User: What chemical problem does this site pose for a binder?

Expert: The target is an isomerase from Actinomycetes, possibly a single domain of it, and the binder is a nanobody. The site is mostly loops, with some helix alongside. It mixes acidic side chains, exposed backbone and small nonpolar patches, so a binder has to make up for the water it displaces from polar groups while fitting an uneven surface. All structures and binding effects discussed here are computed, not measured in a laboratory.

User: The target sequence is: MPQISIDYSAGVGFDRPEFVRNLHSQVAMLISTSVDNCKTVFRRVEELYVGHGGPQAATVYLEIRIIEGRDRATKAKLAAEILNLLARSVEVEPGVRAQVAVNVADHDREFYRKTSL

The starting nanobody is: QVQLVESGGGSVQAGGSLRLSCAASGKTSSIRHMGWFRQAPGKEREGVAALNTETGRTYYADSVKGRFTVSLDNAKNTVYLQMNSLKPEDTALYYCAATAESINRLLEPENYDYWGQGTQVTVSA

Structure prediction before any mutation:
């Protein structure tokens, strides 16, 4: 069950509905699951410090959490492909330097639980 | 195919205002970004203001922030540039541009596929 979180700062933008549609399609294909299992949240960060600091920095950090058990090659490809998608989707304010990153992590089978209401 | 037609250029004294219009026709539903660019004699074409047609998010060159406003008609077929507090250094040929591609930086002319023929803006001291 992919749980996806996107931390982003001022200085960047993109078409979120279009991006999420493409994101869920690619994640589902790359790890052999259904789009219906993908969930994405956007979280605006208020303060950002990069290296030496400065008001000209921005970030987009995307983390994908999936049930453990996929091999390393699959997770590496997922991270690389989603980074490519993210990087070409992000609009950057003039004069801003954006850091764009993706991480893939596991949910523990024993400790990840979900339900529908 | 997209065609772009600019209008609204002219001559004005410093401190004045002008409103440029850009009407898009053809396959306009494919347009993702539209923007205004300008070229003064002896200078390279530079980005002035641009927007994402789906989200309405706007971007401005530092030299025009607070003075110029880019906007999109609700029908998404016409983009405007409201130019206030005009200065002689704003004198240039102003171009409307559009692209159907995803791009990272909206004020870079090389990212745009469709261009209008330009409308002259002249600001006298």
């Amino acid at each position: 069950m992919p749980q996806i979180s996107i931390d982003y700062s001022a200085g960047v933008g993109f078409d979120r509905p279009e991006f999420v549609r493409n994101l869920h399609s690619q994640v589902a294909m790359l790890i052999s699951t259904s789009v219906d299992n993908c969930k994405t949240v956007f979280r605006r960060v208020e303060e950002l410090y990069v290296g030496h600091g400065g008001p000209q920095a921005a970030t987009v950090y995307l983390e994908i959490r999936i049930i453990e058990g996929r091999d390393r090659a699959t997770k590496a490809k997922l991270a690389a492909e989603i980074l490519n998608l993210l990087a070409r989707s992000v609009e950057v304010e003039p004069g801003v330097r954006a850091q764009v990153a993706v991480n893939v992590a596991d949910h523990d089978r024993e400790f990840y639980r979900k339900t529908s209401l | 195919q997209v065609q772009l037609v600019e209008s609204g250029g002219g001559s004005v004294q410093a401190g004045g205002s002008l409103r440029l219009s850009c009407a898009a026709s053809g396959k306009t539903s494919s347009i993702r970004h539209m923007g205004w660019f300008r070229q003064a004699p002896g200078k390279e074409r530079e980005g002035v203001a641009a927007l994402n047609t789906e989200t309405g998010r706007t971007y401005y060159a530092d030299s025009v922030k607070g003075r110029f406003t880019v906007s999109l008609d609700n029908a998404k077929n016409t983009v405007y540039l409201q130019m206030n507090s005009l200065k002689p250094e704003d004198t240039a040929l102003y171009y409307c541009a559009a692209t159907a591609e995803s791009i990272n930086r909206l004020l870079e002319p090389e990212n745009y596929d469709y261009w209008g023929q330009g409308t002259q803006v002249t600001v006298s001291a």

How do they meet?

Expert: Numbering runs sequentially along each chain, without an antibody scheme. The nanobody's CDR1 reaches the target's Glu18. CDR2 lies by the target's Gly13 and Asp15, and joins CDR3 in contacting the target loop from Val90 to Val96.

User: The first trial is R32K, in CDR1, where the binder's Arg32 forms a salt bridge with the target's Glu18. Is binding tightened or loosened?

Expert: Tightened, by the look of the prediction, so this becomes the running best. Lys32 keeps the salt bridge. Its compact charged tip may suit the space better, though the contacts alone don't explain the gain.

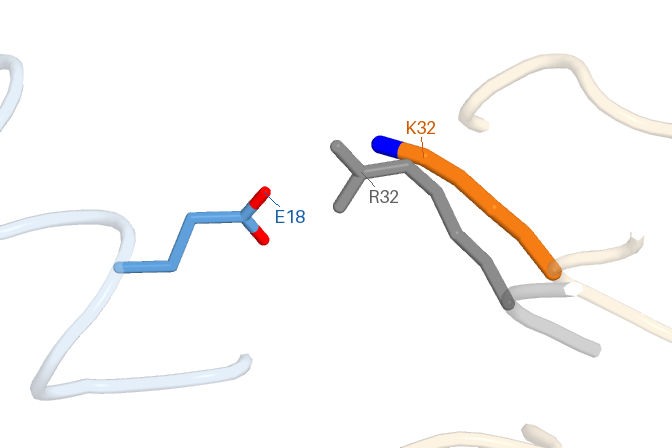
R32K beside the target's Glu18, with the old side chain in gray, the new one in orange and target residues in blue. These views use one predicted model apiece and draw its polar contacts as dashes; the text counts only contacts that most of the models share.

User: In the running best, Arg57 of CDR2 hydrogen-bonds to the target's Val12 backbone, rests on Gly13 and forms a salt bridge with Glu93. If it acquires R57E, which direction would binding move?

Expert: Sharply downward, most likely, and no reliable binding pose emerges. Glutamate cannot donate that hydrogen bond and would put negative charge near Glu93, probably turning attraction into repulsion. Arg57 stays.

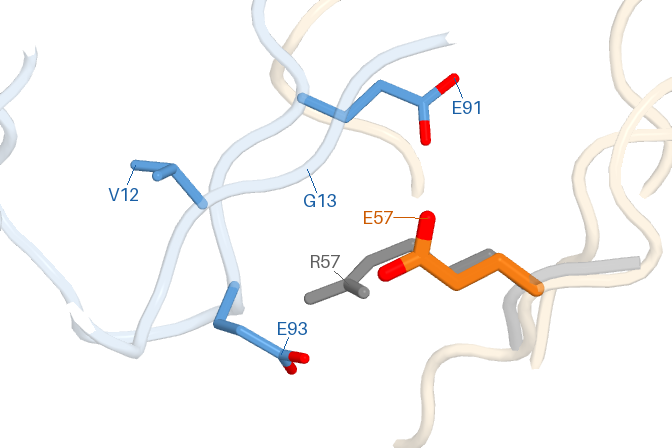
R57E laid onto the earlier design's pose, with the target's Val12, Gly13, Glu91 and Glu93.

User: Leu106, in the binder's CDR3, lies against the target's Glu91. Would you keep the L106K variant or drop it?

Expert: Drop it; predicted binding suffers badly, and the nanobody has no convincing placement. Lysine looks like a natural partner for glutamate, but this position may depend on a nonpolar fit against the carbon portion of Glu91.

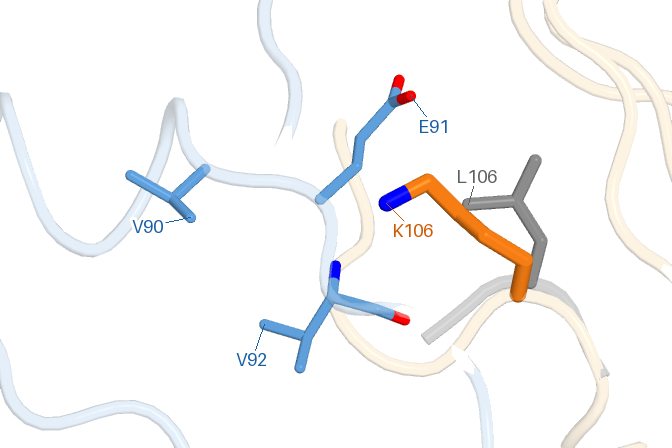
L106K superimposed on the earlier pose, near the target's Val90, Glu91 and Val92.

User: What does L106F do to binding? It keeps that contact with Glu91 in nonpolar hands.

Expert: It weakens predicted binding greatly, again leaving the pose uncertain. Being hydrophobic seems insufficient, as a rigid, flat ring may not fit where branched leucine does. Leu106 remains.

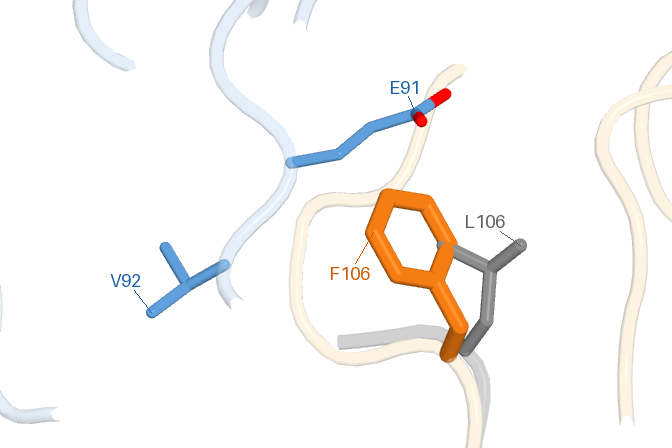
L106F placed on the earlier pose, with the target's Glu91 and Val92.

User: The binder's Ser102, in CDR3, only grazes the target's Arg88. Would S102K bind better or worse than the running best?

Expert: Better, according to the prediction, and it is carried forward alongside R32K. Lys102 forms a salt bridge with the target's Glu18, already the partner of the binder's Lys32. The likely gain comes from having both the reach and the charge to engage that carboxylate.

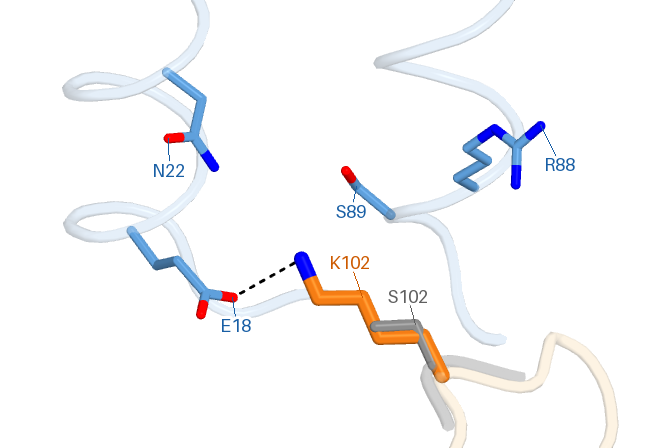
S102K among the target's Glu18, Asn22, Arg88 and Ser89.

User: Leu107 in CDR3 sits against the target's Pro94. With L107E, is binding tightened or loosened?

Expert: Much loosened, by the look of the model, which finds no dependable pose. Proline's ring offers a nonpolar surface with nothing to satisfy a carboxylate, and the target's neighboring Glu93 may add repulsion. The leucine is retained.

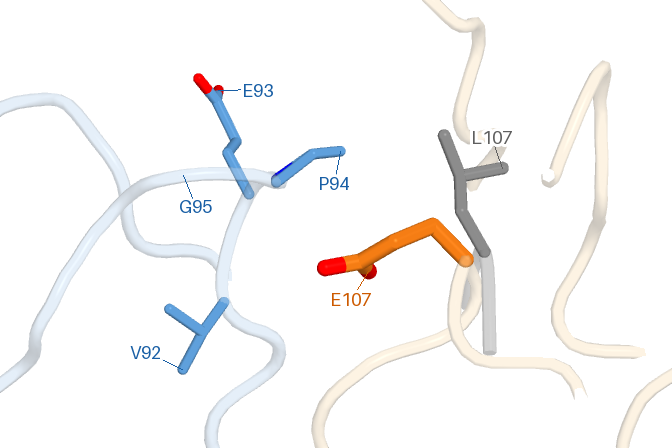
L107E beside the target's Val92, Glu93, Pro94 and Gly95.

User: The binder's Tyr59, in CDR2, hydrogen-bonds to the target's Glu91 and lies across Glu91, Glu93 and Pro94. Suppose the running best acquires Y59S. Where does binding go?

Expert: Far downward, most likely, with the binding arrangement unresolved. Serine keeps a hydroxyl but loses the ring that both covers the loop and holds that hydroxyl out toward Glu91. Either loss could matter, and the tyrosine stays.

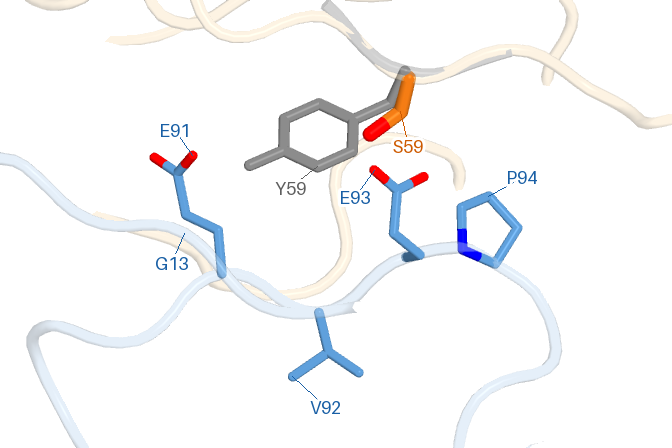
Y59S overlaid on the earlier pose, with the target's Gly13 and Glu91 through Pro94.

User: Thr53, also in CDR2, has no consistent contact with the target. Would you keep T53V or drop it?

Expert: Either way; predicted binding doesn't shift appreciably, so the running best keeps threonine. Val53 makes no lasting contact either. Swapping a hydroxyl for a methyl preserves the shape and presumably goes unnoticed by the target.

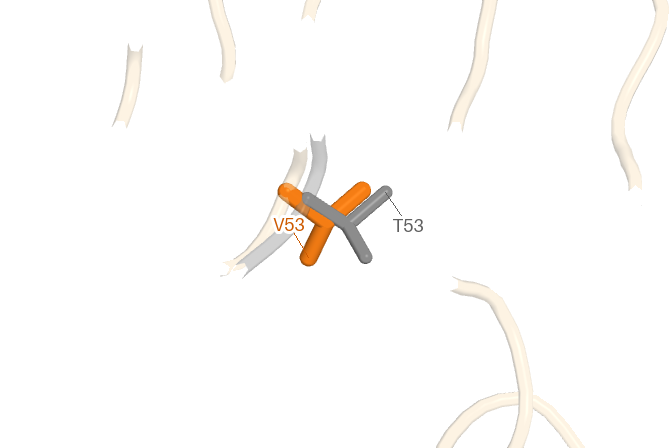
T53V, with no target residue close enough to be drawn.

User: Back to the binder's Leu107, against the target's Pro94. What does L107I do to binding?

Expert: Nothing notable; computed binding holds steady, and Leu107 stays. Isoleucine also rests on Pro94. It has the same size and nonpolar character, so the contact appears to tolerate a shift in branching.

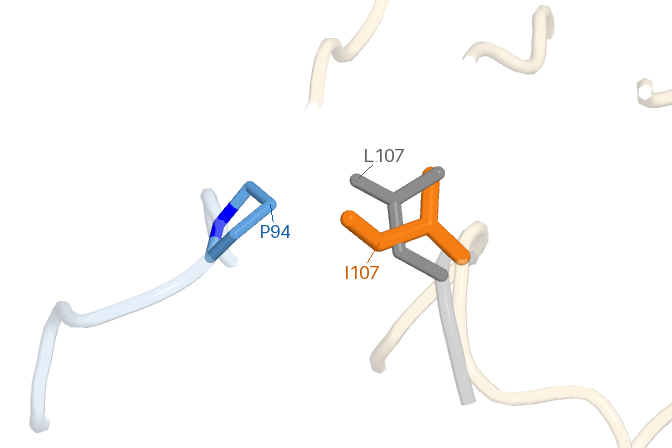
L107I next to the target's Pro94.

User: Asn104 in CDR3 hydrogen-bonds to the backbone of the target's Ala87 and Val90, while its own backbone bonds to that of Val92. Would N104I bind better or worse than the running best?

Expert: Far worse in the prediction, with no trustworthy pose, so it is discarded. Isoleucine has no side-chain amide and would probably leave those target backbone groups covered but unsatisfied. Its branching near the main chain might also disturb the pairing with Val92.

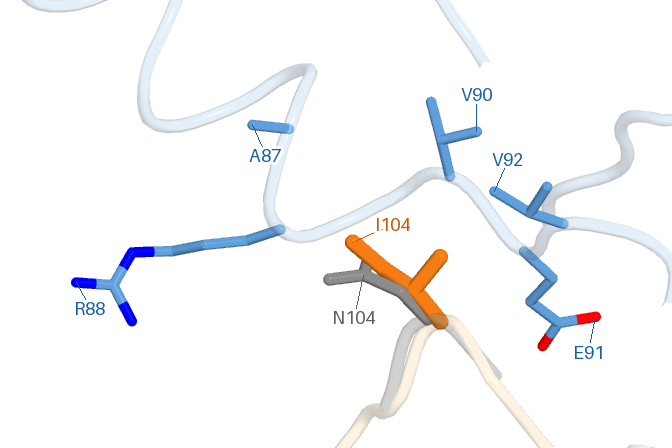
N104I set on the earlier pose, with the target's Ala87, Arg88, Val90, Glu91 and Val92.

User: The binder's Lys102 has its salt bridge to the target's Glu18. Does K102Y tighten or loosen binding?

Expert: It loosens it considerably, by the look of the prediction, and is not adopted. Tyr102 still reaches Glu18, through a hydrogen bond. A neutral hydroxyl seems a poor substitute for a positive charge, and the ring may be awkward to accommodate.

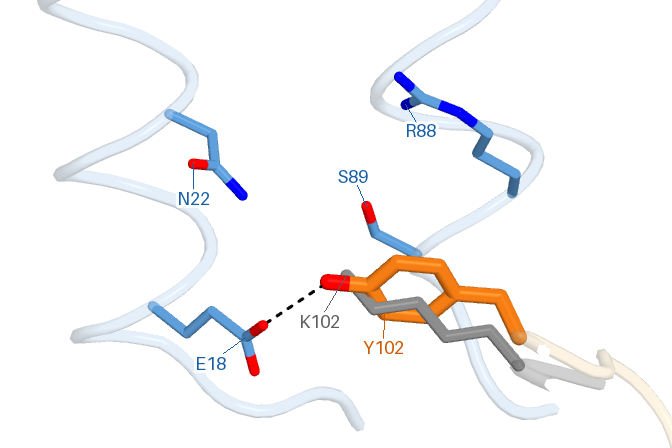
K102Y with the target's Glu18, Asn22, Arg88 and Ser89.

User: And if that same salt-bridging lysine undergoes K102R, which way would binding move?

Expert: Probably nowhere; the prediction stays about flat, and Lys102 is kept. Arg102 preserves the salt bridge and also lies against Glu18, without an evident benefit. Taken with serine and tyrosine, this suggests that a positive charge on a long, flexible chain is what counts here.

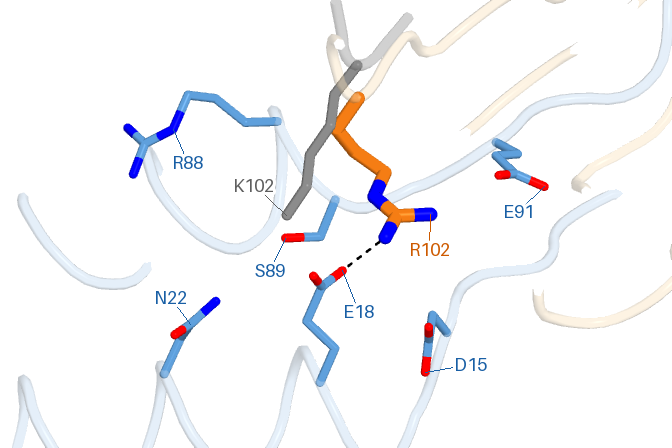
K102R amid the target's Asp15, Glu18, Asn22, Arg88, Ser89 and Glu91.

User: L106G removes the binder side chain that rests on the target's Glu91. Keep it or drop it?

Expert: Drop it; modelled binding suffers heavily, and no clear pose is found. Glycine gives up the contact and may make CDR3 floppier. Since lysine and phenylalanine fare poorly too, the position seems to need leucine's particular size and nonpolar shape.

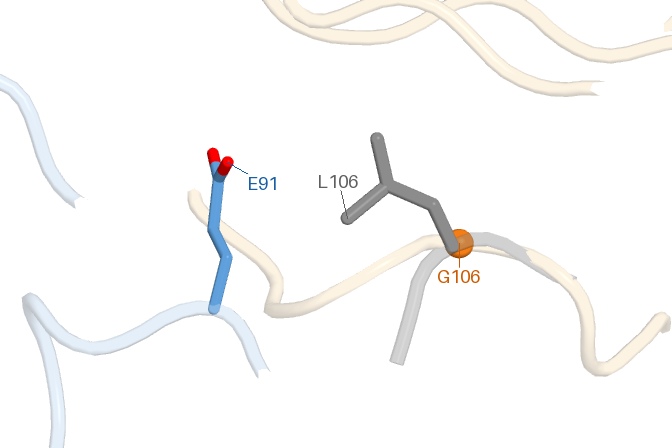
L106G mapped onto the earlier pose, by the target's Glu91.

User: What does L107Y do, putting an aromatic ring where the binder's leucine meets the target's Pro94?

Expert: It weakens predicted binding severely, leaving the nanobody without a credible placement, so it is set aside. Aromatic rings often stack well on proline, but here tyrosine may be too long or rigid for a space that accepts leucine and isoleucine.

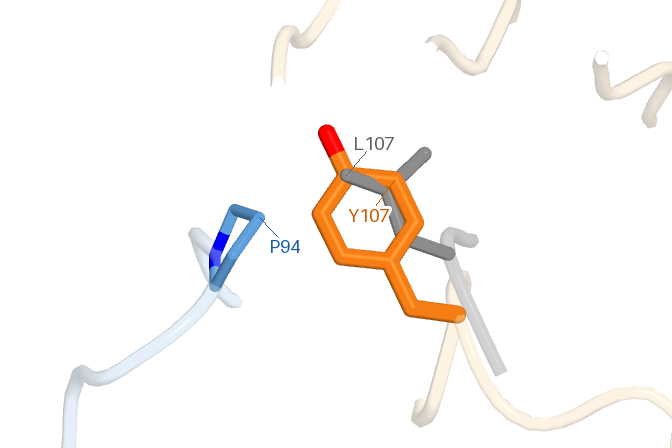
L107Y laid over the earlier pose, near the target's Pro94.

User: Ile103 in CDR3 only brushes the target's Val90 and Glu91. Would I103Y bind better or worse than the running best?

Expert: Much worse, as computed, so isoleucine stays. Tyr103 still just skims Glu91, and such light contacts don't explain the loss. One possibility is that Ile103 helps shape CDR3, positioning its neighbors Lys102 and Asn104.

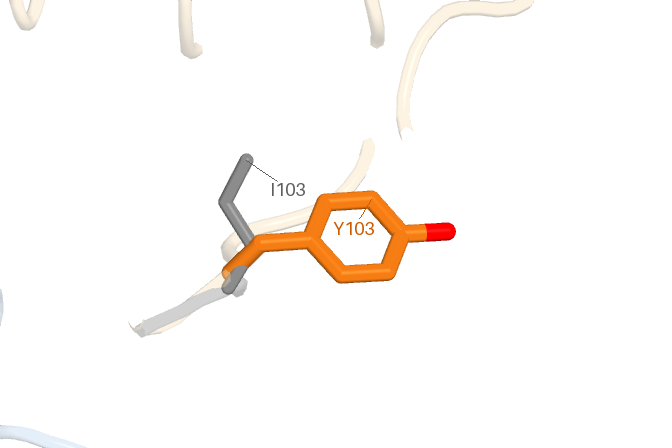
I103Y, with no target residue near enough to be shown.

User: With L107W replacing the binder's leucine against the target's Pro94, is binding tightened or loosened?

Expert: Greatly loosened, by the look of the model, and the pose is in doubt, so Leu107 remains. Tryptophan offers more nonpolar surface but probably cannot fit. Across the variants here, a medium-sized aliphatic side chain appears to suit best.

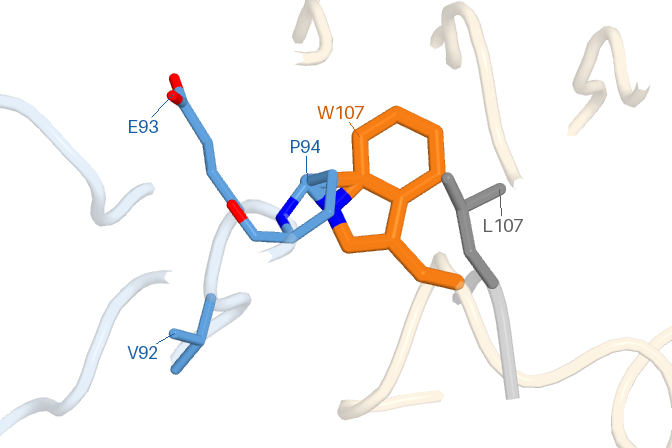
L107W beside the target's Val92, Glu93 and Pro94.

User: The binder's Glu54, in CDR2, sits close to the target's Asp15, which is also negative. If the running best acquires E54S, which direction would binding move?

Expert: Upward, most likely, and the mutation is carried forward. Ser54 hydrogen-bonds to Asp15. The predicted gain plausibly reflects both relief of the repulsion and the new bond, though this trial cannot separate them.

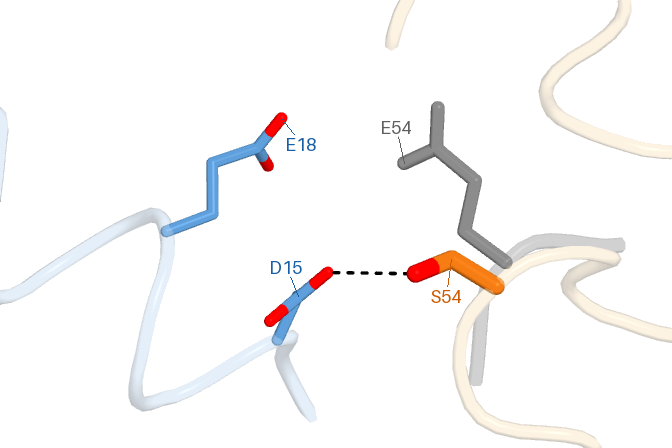
E54S with the target's Asp15 and Glu18.

User: Which design is best overall?

Expert: The one combining R32K, S102K and E54S. It is predicted to bind far better than the starting nanobody, with a confidently modelled interface.

Its sequence is: QVQLVESGGGSVQAGGSLRLSCAASGKTSSIKHMGWFRQAPGKEREGVAALNTSTGRTYYADSVKGRFTVSLDNAKNTVYLQMNSLKPEDTALYYCAATAEKINRLLEPENYDYWGQGTQVTVSA

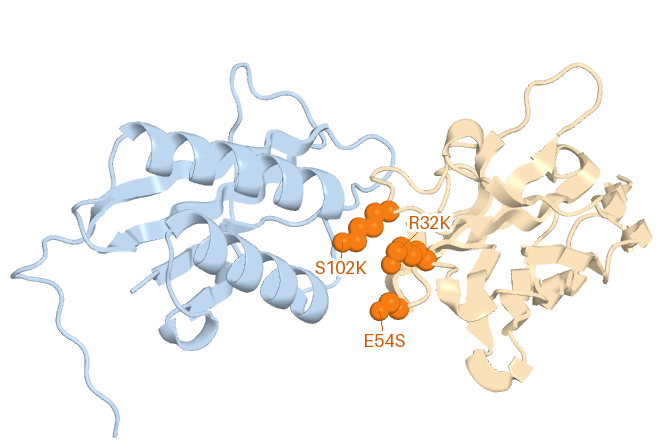
The whole final complex, with the target in pale blue, the binder in pale orange and the side chains that differ from the start as orange spheres.

User: So what does this target want from a binder?

Expert: The predictions favor well-placed partners for its acidic residues. The target's Glu18 takes positive charge from binder positions 32 and 102, with lysine preferred at 32 and either lysine or arginine at 102. The target's Asp15 suits a small hydrogen-bond donor such as serine at binder position 54, while its Glu93 and Val12 backbone suit the binder's Arg57.

Along the target's Val90 to Val96 loop, the predictions favor preserving the existing fit: the binder's Tyr59 across the loop, Asn104 for backbone hydrogen bonds, Leu106 against Glu91, and leucine or isoleucine at 107 against Pro94. Ile103 is worth keeping despite its light contact. The binder's His33 and Asn52 also bond to Glu91, Thr55 rests on Asp15, and Arg105 engages Val92 and Val96, though no trial tests them.

The predictions disfavor negative charge at binder positions 54, 57 and 107, aromatic rings at 102, 103, 106 and 107, and trimming the side chains at 59 or 106. Even on this acidic surface, positive charge is not favored everywhere: it is predicted to help where it gains a salt bridge, as at 102, and to hurt where it replaces the nonpolar contact at 106.